User: What is the target, and where does the antibody sit on it?

Target: MISKNDKLLILKYAKKYKLTRVILFGSSSERTDANDIDIGVIGLAPESFFDFCWELYRDLSKPLDVIDLSKDCLFNKLVKRDGVVLYG

Starting Fv: VH: QVHLVQSGSELKKPGASVKVSCKASGYIFTMHYMKWVRQAPGQGLEWMGWIKGSTGEPAYAQGFTGRFVFSLDTSVDTAFLEISSLKTEDTGIYYCATFLLKINEDIGLYTFEGEVWGRGTLVTVSS VL: QSVLTQPPSASGTPGQSVNISCSGSSSNTDLRHVYWYQQLPGTAPKLLIYRNNQRQSGVPDRFSGSKSDTSASLAISGLRSEDEADYYCATWDNSLDEWLFGGGTKLTVL

Predicted structure:
Amino acid sequence: MISKNDKLLILKYAKKYKLTRVILFGSSSERTDANDIDIGVIGLAPESFFDFCWELYRDLSKPLDVIDLSKDCLFNKLVKRDGVVLYG
Amino acid sequence: QVHLVQSGSELKKPGASVKVSCKASGYIFTMHYMKWVRQAPGQGLEWMGWIKGSTGEPAYAQGFTGRFVFSLDTSVDTAFLEISSLKTEDTGIYYCATFLLKINEDIGLYTFEGEVWGRGTLVTVSS
Amino acid sequence: QSVLTQPPSASGTPGQSVNISCSGSSSNTDLRHVYWYQQLPGTAPKLLIYRNNQRQSGVPDRFSGSKSDTSASLAISGLRSEDEADYYCATWDNSLDEWLFGGGTKLTVL
Repeated sequence: MISKNDKLLILKYAKKYKLTRVILFGSSSERTDANDIDIGVIGLAPESFFDFCWELYRDLSKPLDVIDLSKDCLFNKLVKRDGVVLYG
Repeated sequence: QVHLVQSGSELKKPGASVKVSCKASGYIFTMHYMKWVRQAPGQGLEWMGWIKGSTGEPAYAQGFTGRFVFSLDTSVDTAFLEISSLKTEDTGIYYCATFLLKINEDIGLYTFEGEVWGRGTLVTVSS
Repeated sequence: QSVLTQPPSASGTPGQSVNISCSGSSSNTDLRHVYWYQQLPGTAPKLLIYRNNQRQSGVPDRFSGSKSDTSASLAISGLRSEDEADYYCATWDNSLDEWLFGGGTKLTVL
């Protein structure tokens, strides 16, 4: 689980970049004491990845990892299946 | 590995122009911003602004909106700083730097992993 | 008028610990995430610490960072003569959309 403020920041930037979906995964999906925030995204334009990552990275309380879930691999299928949908 | 290679020292007279280059390697140039930092002799660091690698759109810090122009040549992964109408107070070391977004393309993972700096270009403006 | 204030100098002896502070110029500056740079004489700045307390790869663990709401600190334990350098804090200012550097602290190792 992530803080209320971090969730609001993620939702703000998901809307700004018109994402289809944001999924929280890893230990941050289950624990508030996780060391980082792991999110998967669908619908982020390739040219906007740096801007999206940077704007969240500078504002979030914990380090950010972002997975582009448009890639079709086993890990991304598990994130889509088991992750916590934050947006979309 | 990631390298930023800057052009050599410049000696100029007031009123001239200078163009400093910063050639990047080891990362996806068009997925990053390149920032420029000035350091006058014996003084601290000043952020001059940055330029978006994907579009060439610059953003300048206050105080750097006039005679300072950032540009790119993405065919050779190179950023440029041009200073026109040089003044003696433009004397200093000009650094390029990038905040590195590491990309694992196999799984689509994006993560920030620190920052890389060029060695700097000394620009001396004297009459 | 600097938004980030650092002491202009600090000193210590080999083996000692030293702290270098960085603070907002008033309560109107929220130090969201602080970055620390080392600049050895005649060299480019090098990132030591990012996001308050995360070490850049290759930085020894005797360098550490901490932060409260309006101030940050770089701690150097086991001080060595090679640590003699200028140290800068920096933060991104969301209201200006700019990087801000502190004025720098010259560390002398006696």

Expert: It is a polymerase beta nucleotidyltransferase domain-containing protein from Methanosarcinales, possibly just one domain. The site combines a helical face, bearing Phe49, Phe50, Asp51, Cys53, Trp54, Tyr57, Arg58 and Asp59, with a strand from Leu64 to Asp68 and nearby loops.

Antibody residues carry H: or L: for the heavy or light chain, target residues have no prefix, and numbering is sequential along each chain. All structures and effects here are computed predictions, plausible but untested by experiment.

User: What does L:Y35I do as a first step?

Expert: L:Tyr35, in CDR-L1, only grazes Trp54 and Tyr57. The mutation is predicted to be neutral, so the starting design remains the parent, the best design so far on which each step builds. Isoleucine makes no lasting contact, suggesting that this position contributes little.

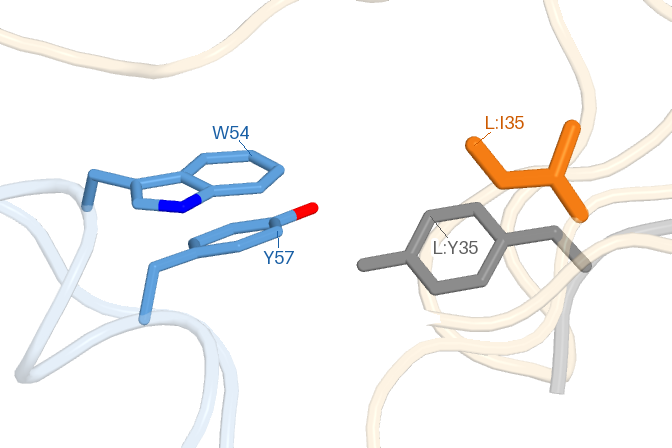
L:Y35I beside Trp54 and Tyr57, with the old side chain gray, the new one orange and target residues blue. Here and below, any dashes link polar atoms that lie close in one sampled model; the text counts only contacts that most of the models share.

User: And L:N94W?

Expert: L:Asn94, in CDR-L3, hydrogen-bonds to Arg58 and Asp59. Predicted binding is weaker, and the parent stays. Tryptophan lies against both residues without those bonds, and its bulk probably suits this charged patch poorly.

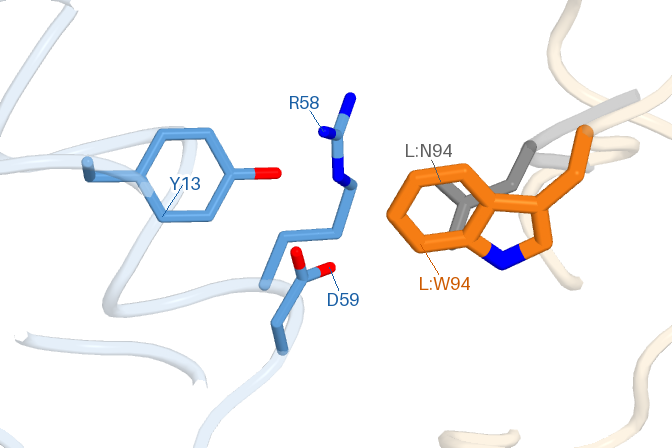
L:N94W with Tyr13, Arg58 and Asp59.

User: What about H:L101F, H:G108K and H:Y110K together?

Expert: All lie in CDR-H3. H:Leu101 touches Phe50 and H:Tyr110 touches Phe49, while the backbones of H:Gly108 and H:Tyr110 pair with those of Asp68 and Val66. The modelled interaction gets weaker, so the set is dropped. H:Phe101 spreads across the helix, H:Lys108 forms salt bridges with Asp38 and Asp65, and H:Lys110 meets Asp65. However, the backbone pairing disappears and H:Phe112 leaves Phe50 and Cys53, losses that likely outweigh the gains.

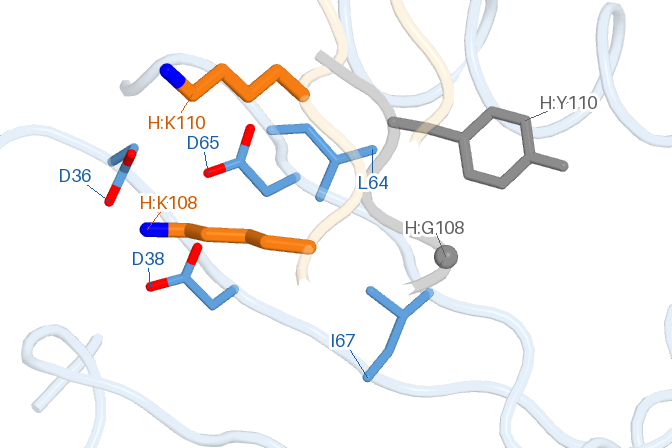
H:G108K and H:Y110K near Asp36, Asp38 and Asp65, with the old binder laid onto the new pose.

User: How does H:F112Q fare?

Expert: H:Phe112, in CDR-H3, nestles among Phe50, Cys53, Trp54 and Tyr57. Predicted binding is far weaker, and the mutation is discarded. The antibody can no longer be placed reliably, which suggests that this hydrophobic cluster is an anchor that a polar amide cannot hold.

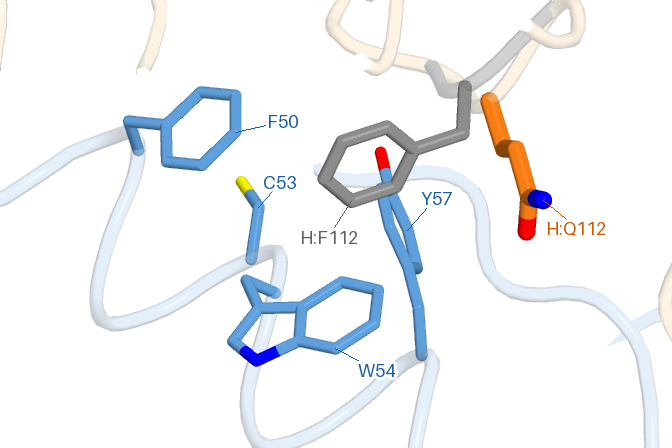
H:F112Q with Phe50, Cys53, Trp54 and Tyr57.

User: What happens with H:Y110E, L:R51I and L:N94K?

Expert: H:Tyr110 contacts Phe49 and Val66, and L:Asn94 bonds to Arg58 and Asp59. L:Arg51, in CDR-L2, rests on Tyr57 and hydrogen-bonds to the backbones of Tyr57 and Leu60. This step is predicted to be strongly deleterious and is dropped. No dependable pose emerges. Losing the arginine's bonds or bringing glutamate near an acidic strand could each contribute.

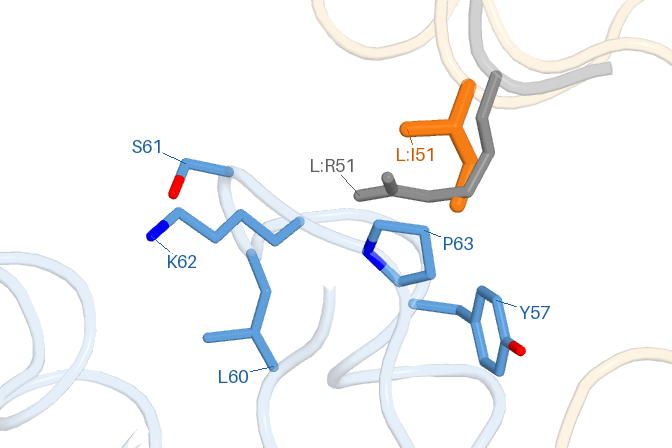
L:R51I with Tyr57, Leu60 and Lys62.

User: And H:E105Y, H:F112Y and L:R32L?

Expert: The backbone of H:Glu105, in CDR-H3, bonds to Lys71, H:Phe112 fills the hydrophobic cluster, and L:Arg32, in CDR-L1, forms a salt bridge with Asp59. The modelled interaction gets much weaker, so the parent stands. H:Tyr105 hardly reaches Lys71, H:Tyr112 retains only Trp54 and Tyr57, and L:Leu32 trades the bridge for contact with Arg58. An added hydroxyl may fit the cluster badly, though its effect is not isolated.

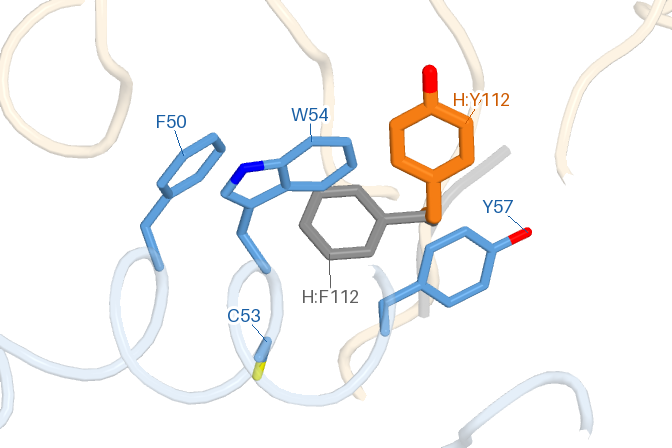
H:F112Y with Phe50, Cys53, Trp54 and Tyr57.

User: What do H:Y33F, H:F99Q and L:Y35L do?

Expert: H:Tyr33, in CDR-H1, lies against Phe50 and Asp51 and hydrogen-bonds to the latter. H:Phe99, in CDR-H3, presses on Trp54 and Tyr57, which L:Tyr35 skims. Predicted binding is much weaker, and none is kept. There is no trustworthy structure to inspect, but removing a hydrogen bond and aromatic packing together may loosen the hold on the helix.

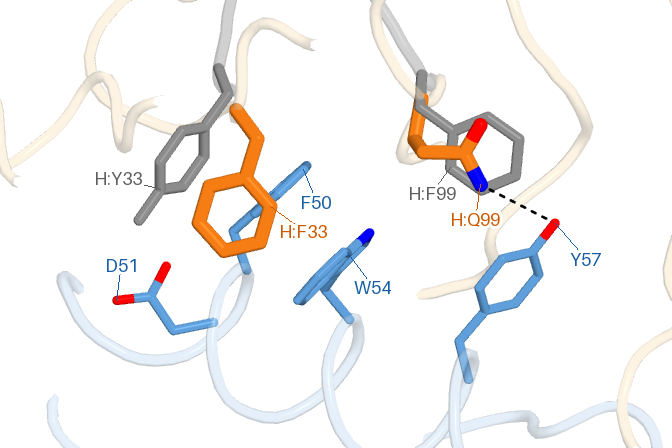
H:F99Q and H:Y33F with Phe50, Asp51, Trp54 and Tyr57.

User: How about L:Y35H, L:Y50I and L:N94S?

Expert: L:Tyr35 and the framework residue L:Tyr50 only brush the helix, whereas L:Asn94 bonds to Arg58 and Asp59. The combination is predicted to be neutral, leaving the parent in place. L:Ile50 meets Tyr57, while L:His35 and L:Ser94 make no persistent contact. The asparagine's bonds seem dispensable here, so the earlier tryptophan's problem may be its size.

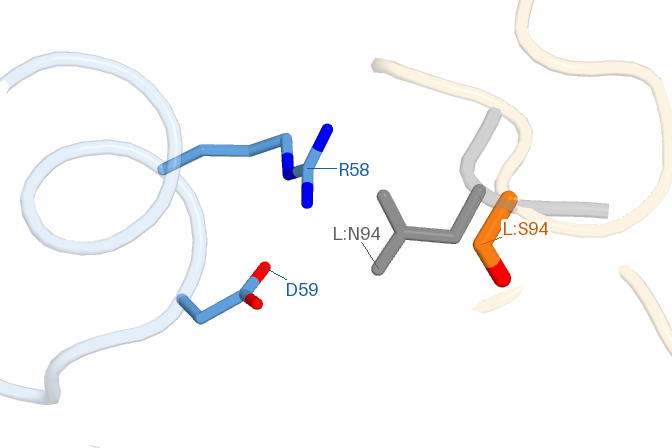
L:N94S beside Arg58 and Asp59.

User: What does H:Y110H do alone?

Expert: H:Tyr110 leans on Phe49 and pairs with the Val66 backbone. Predicted binding is about the same, and the parent keeps tyrosine. Histidine preserves both interactions and adds packing against Val66, so another ring apparently serves when the backbone pairing survives.

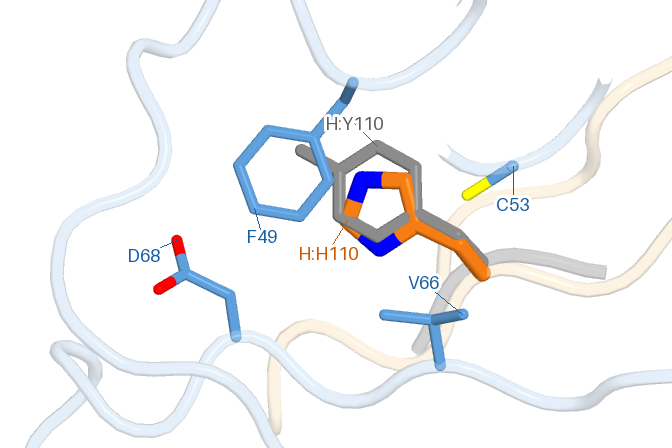
H:Y110H with Phe49, Cys53, Val66 and Asp68.

User: And L:Y50D?

Expert: L:Tyr50 makes only glancing contact with Tyr57. The modelled interaction gets stronger, and this design becomes the parent. Aspartate sits against Tyr57 and hydrogen-bonds to it, while L:Arg51 gains contact with Lys62 and L:Asn94 loses its bond to Arg58. A short carboxylate is a good partner for a tyrosine hydroxyl, which probably explains the gain.

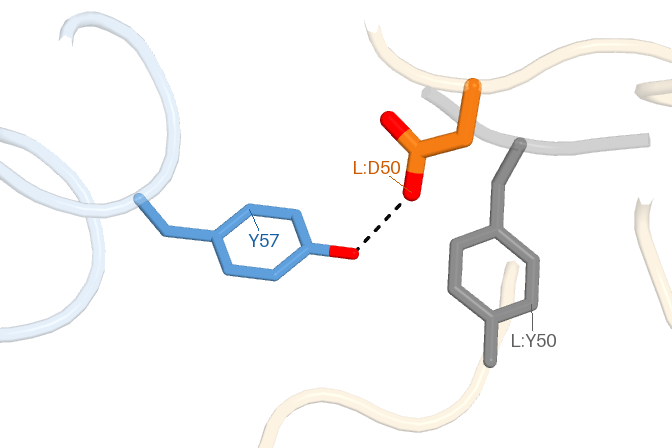
L:Y50D beside Tyr57.

User: What comes of H:M31A, H:Y33R and L:Q54E?

Expert: H:Tyr33 touches Phe50 and bonds to Asp51. H:Met31, in CDR-H1, scarcely reaches Phe50, and L:Gln54, in CDR-L2, just skirts Pro63. The step is predicted to be beneficial, and all three mutations enter the parent. H:Arg33 stays against Phe50 and forms a salt bridge with Asp51, while the other two remain peripheral. That charge pair is the likeliest contributor, although this step cannot separate the three.

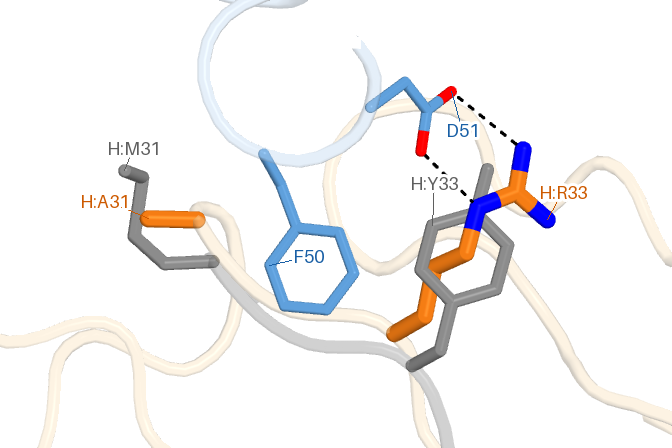
H:Y33R and H:M31A with Phe50 and Asp51.

User: What about H:K52R, H:L109M and L:Y35V?

Expert: H:Lys52, in CDR-H2, pairs with Asp51 and bonds to the Glu47 backbone. H:Leu109, in CDR-H3, covers Asp65 and Ile67, and L:Tyr35 grazes the helix. Predicted binding hardly changes, so the parent is retained. H:Arg52 keeps only the salt bridge, H:Met109 keeps only Ile67, and L:Val35 stays marginal. Gains elsewhere, including a salt bridge from L:Arg32 to Asp59, may offset the losses.

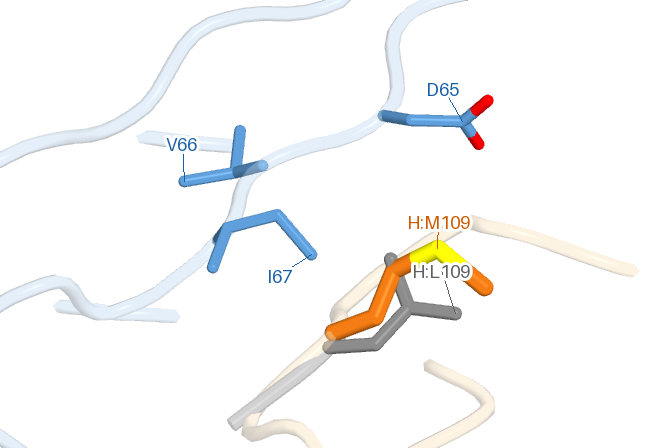
H:L109M with Asp65, Val66 and Ile67.

User: How does H:F99Y fare?

Expert: In this parent, H:Phe99 rests on Trp54. The mutation is predicted to be neutral and is not adopted. Tyrosine holds that contact and also reaches Tyr57, suggesting that the shared ring does the useful work.

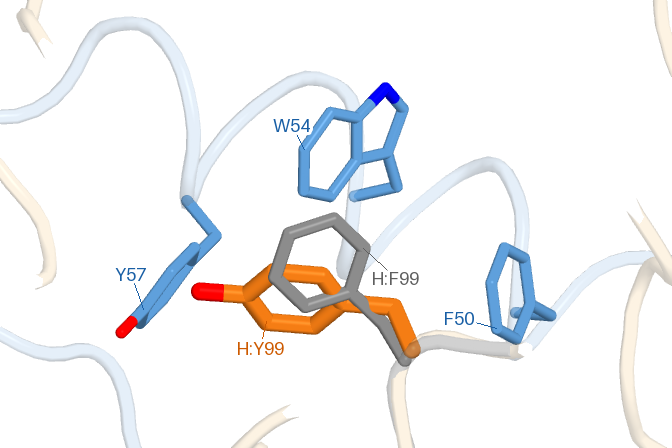
H:F99Y with Phe50, Trp54 and Tyr57.

User: And H:A31K, H:Y110F and H:F112L?

Expert: H:Ala31 brushes Phe50, H:Tyr110 engages Phe49 and Val66, and H:Phe112 occupies the hydrophobic cluster. The modelled interaction gets far weaker, and the set is discarded. H:Lys31 lies against Phe50, H:Phe110 shifts to Cys53 without the backbone pairing, and H:Leu112 loses Phe50 and Cys53. Leucine may underfill the cluster, but the lost pairing could matter too.

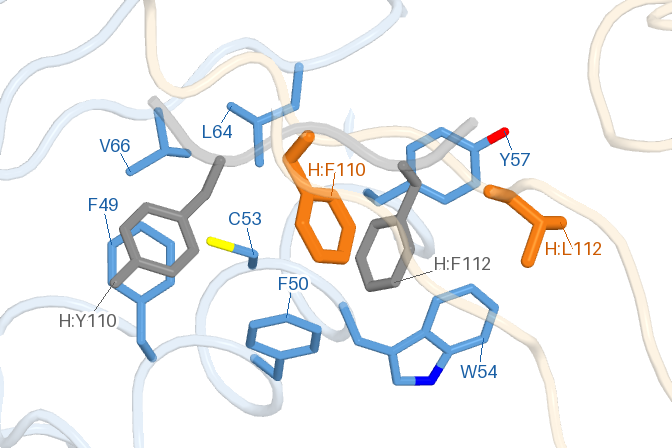
H:Y110F and H:F112L with Phe49, Phe50, Cys53, Trp54, Tyr57 and Val66.

User: What does H:R33F do?

Expert: H:Arg33 contacts Phe50 and pairs with Asp51. With phenylalanine, predicted binding is weaker, so arginine stays. The ring touches both residues but makes no salt bridge, and H:Lys52 loses its bond to Glu47. Asp51 appears to want a polar partner here, which tyrosine and arginine both supply.

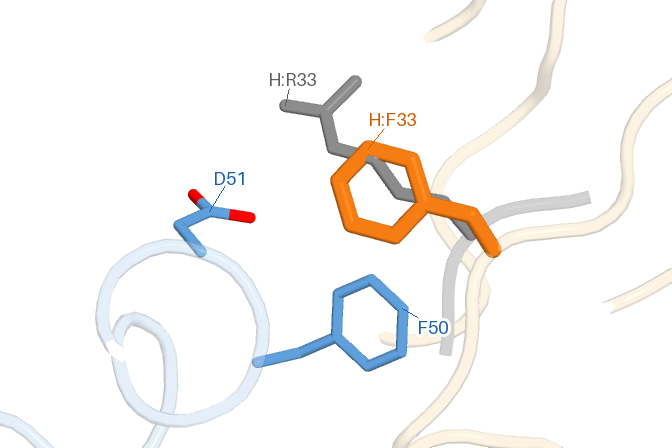
H:R33F beside Phe50 and Asp51.

User: What happens with H:Y110K, H:F112Y and L:W92E?

Expert: H:Tyr110 meets Phe49 and Val66, H:Phe112 sits in its cluster, and L:Trp92, in CDR-L3, lies against Arg58. Together the mutations are predicted to be highly deleterious, and the parent is unchanged. The pose is too uncertain for contacts to explain this, though the result fits the other replacements of H:Phe112.

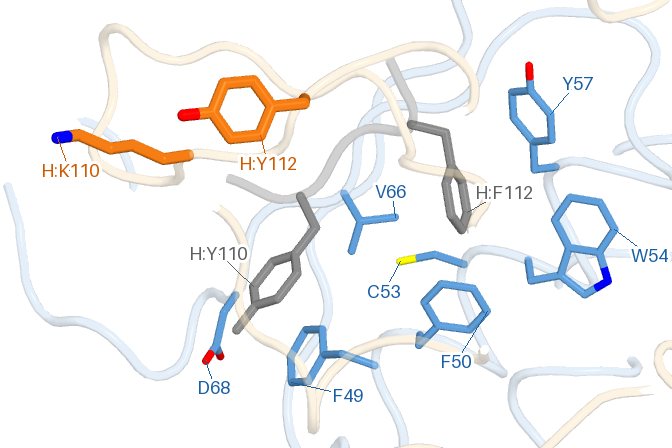
H:Y110K and H:F112Y near Phe49, Phe50, Trp54 and Val66, with the variant laid onto the earlier design's pose.

User: And H:F99W?

Expert: H:Phe99 contacts Trp54. The modelled interaction is essentially unchanged, so phenylalanine remains. Tryptophan makes the same contact, implying room for a larger ring but no reward for it.

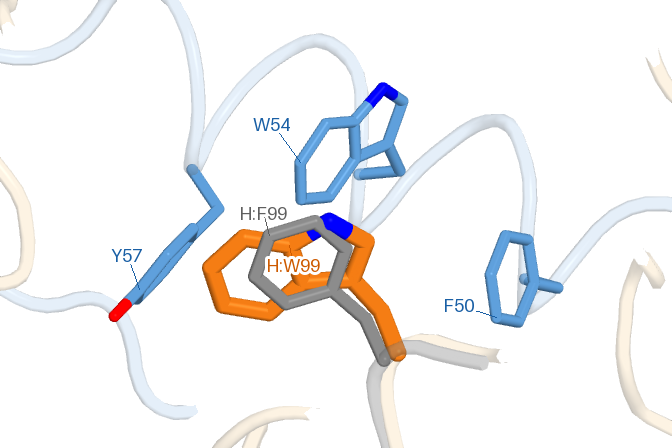
H:F99W with Phe50, Trp54 and Tyr57.

User: What about H:L109Y, H:T111K and L:W99F?

Expert: In CDR-H3, H:Leu109 covers Asp65 and Ile67, and H:Thr111 hydrogen-bonds to Asp65. L:Trp99, in CDR-L3, touches Trp54. Predicted binding is stronger, and all three are carried forward. H:Tyr109 lies against Asp65 and hydrogen-bonds to it, while H:Lys111 forms salt bridges with Asp36 and Asp65. L:Phe99 has no stable contact, but L:Trp92 regains Trp54. The gain plausibly comes from matching the acidic patch with the backbone pairing intact, though no mutation is tested alone.

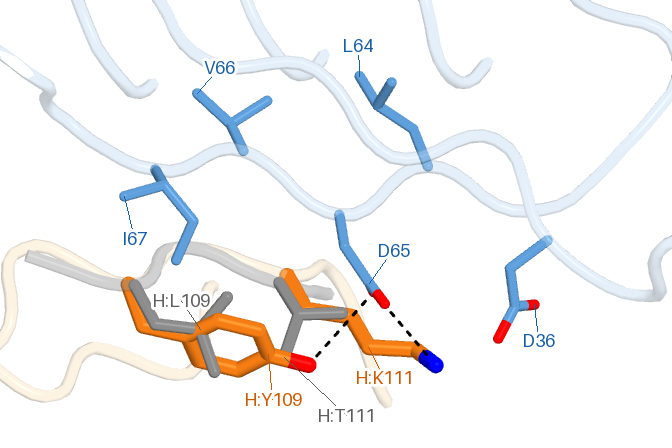
H:L109Y and H:T111K with Asp36, Asp65 and Ile67.

User: Which design is best overall?

Expert: The one from that step, whose predicted binding is far stronger than the starting design's, with a confidently modelled interface. It carries H:M31A, H:Y33R, H:L109Y, H:T111K, L:Y50D, L:Q54E and L:W99F.

Final Fv: VH: QVHLVQSGSELKKPGASVKVSCKASGYIFTAHRMKWVRQAPGQGLEWMGWIKGSTGEPAYAQGFTGRFVFSLDTSVDTAFLEISSLKTEDTGIYYCATFLLKINEDIGYYKFEGEVWGRGTLVTVSS VL: QSVLTQPPSASGTPGQSVNISCSGSSSNTDLRHVYWYQQLPGTAPKLLIDRNNERQSGVPDRFSGSKSDTSASLAISGLRSEDEADYYCATWDNSLDEFLFGGGTKLTVL

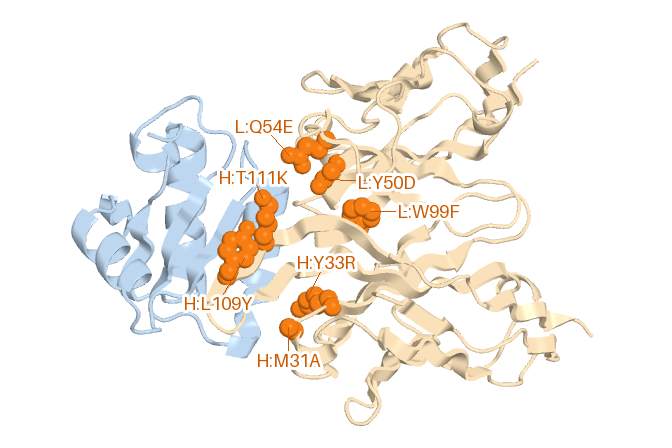
The whole final complex, with the target pale blue, the binder pale orange and side chains that differ from the start as orange spheres.

User: So what does this target want from a binder?

Expert: The predictions favor a hydrophobic anchor beside a paired backbone. H:Phe112 fits among Phe50, Cys53, Trp54 and Tyr57, while H:Gly108 and H:Tyr110 pair with the strand at Asp68 and Val66. Histidine can stand in for H:Tyr110, and tyrosine or tryptophan for H:Phe99 against Trp54.

Around that core, they favor complementary polar side chains: H:Arg33 and a basic residue such as H:Lys52 at Asp51, and L:Asp50 at Tyr57. H:Tyr109 and H:Lys111 appear to suit the acidic patch around Asp65, though they are seen only in combination.

They argue against replacing H:Phe112, since every variant that does so has far weaker predicted binding, although only glutamine is tested alone. They also disfavor phenylalanine in place of H:Arg33, a bulky ring in place of L:Asn94, and new salt bridges that come at the cost of the backbone pairing.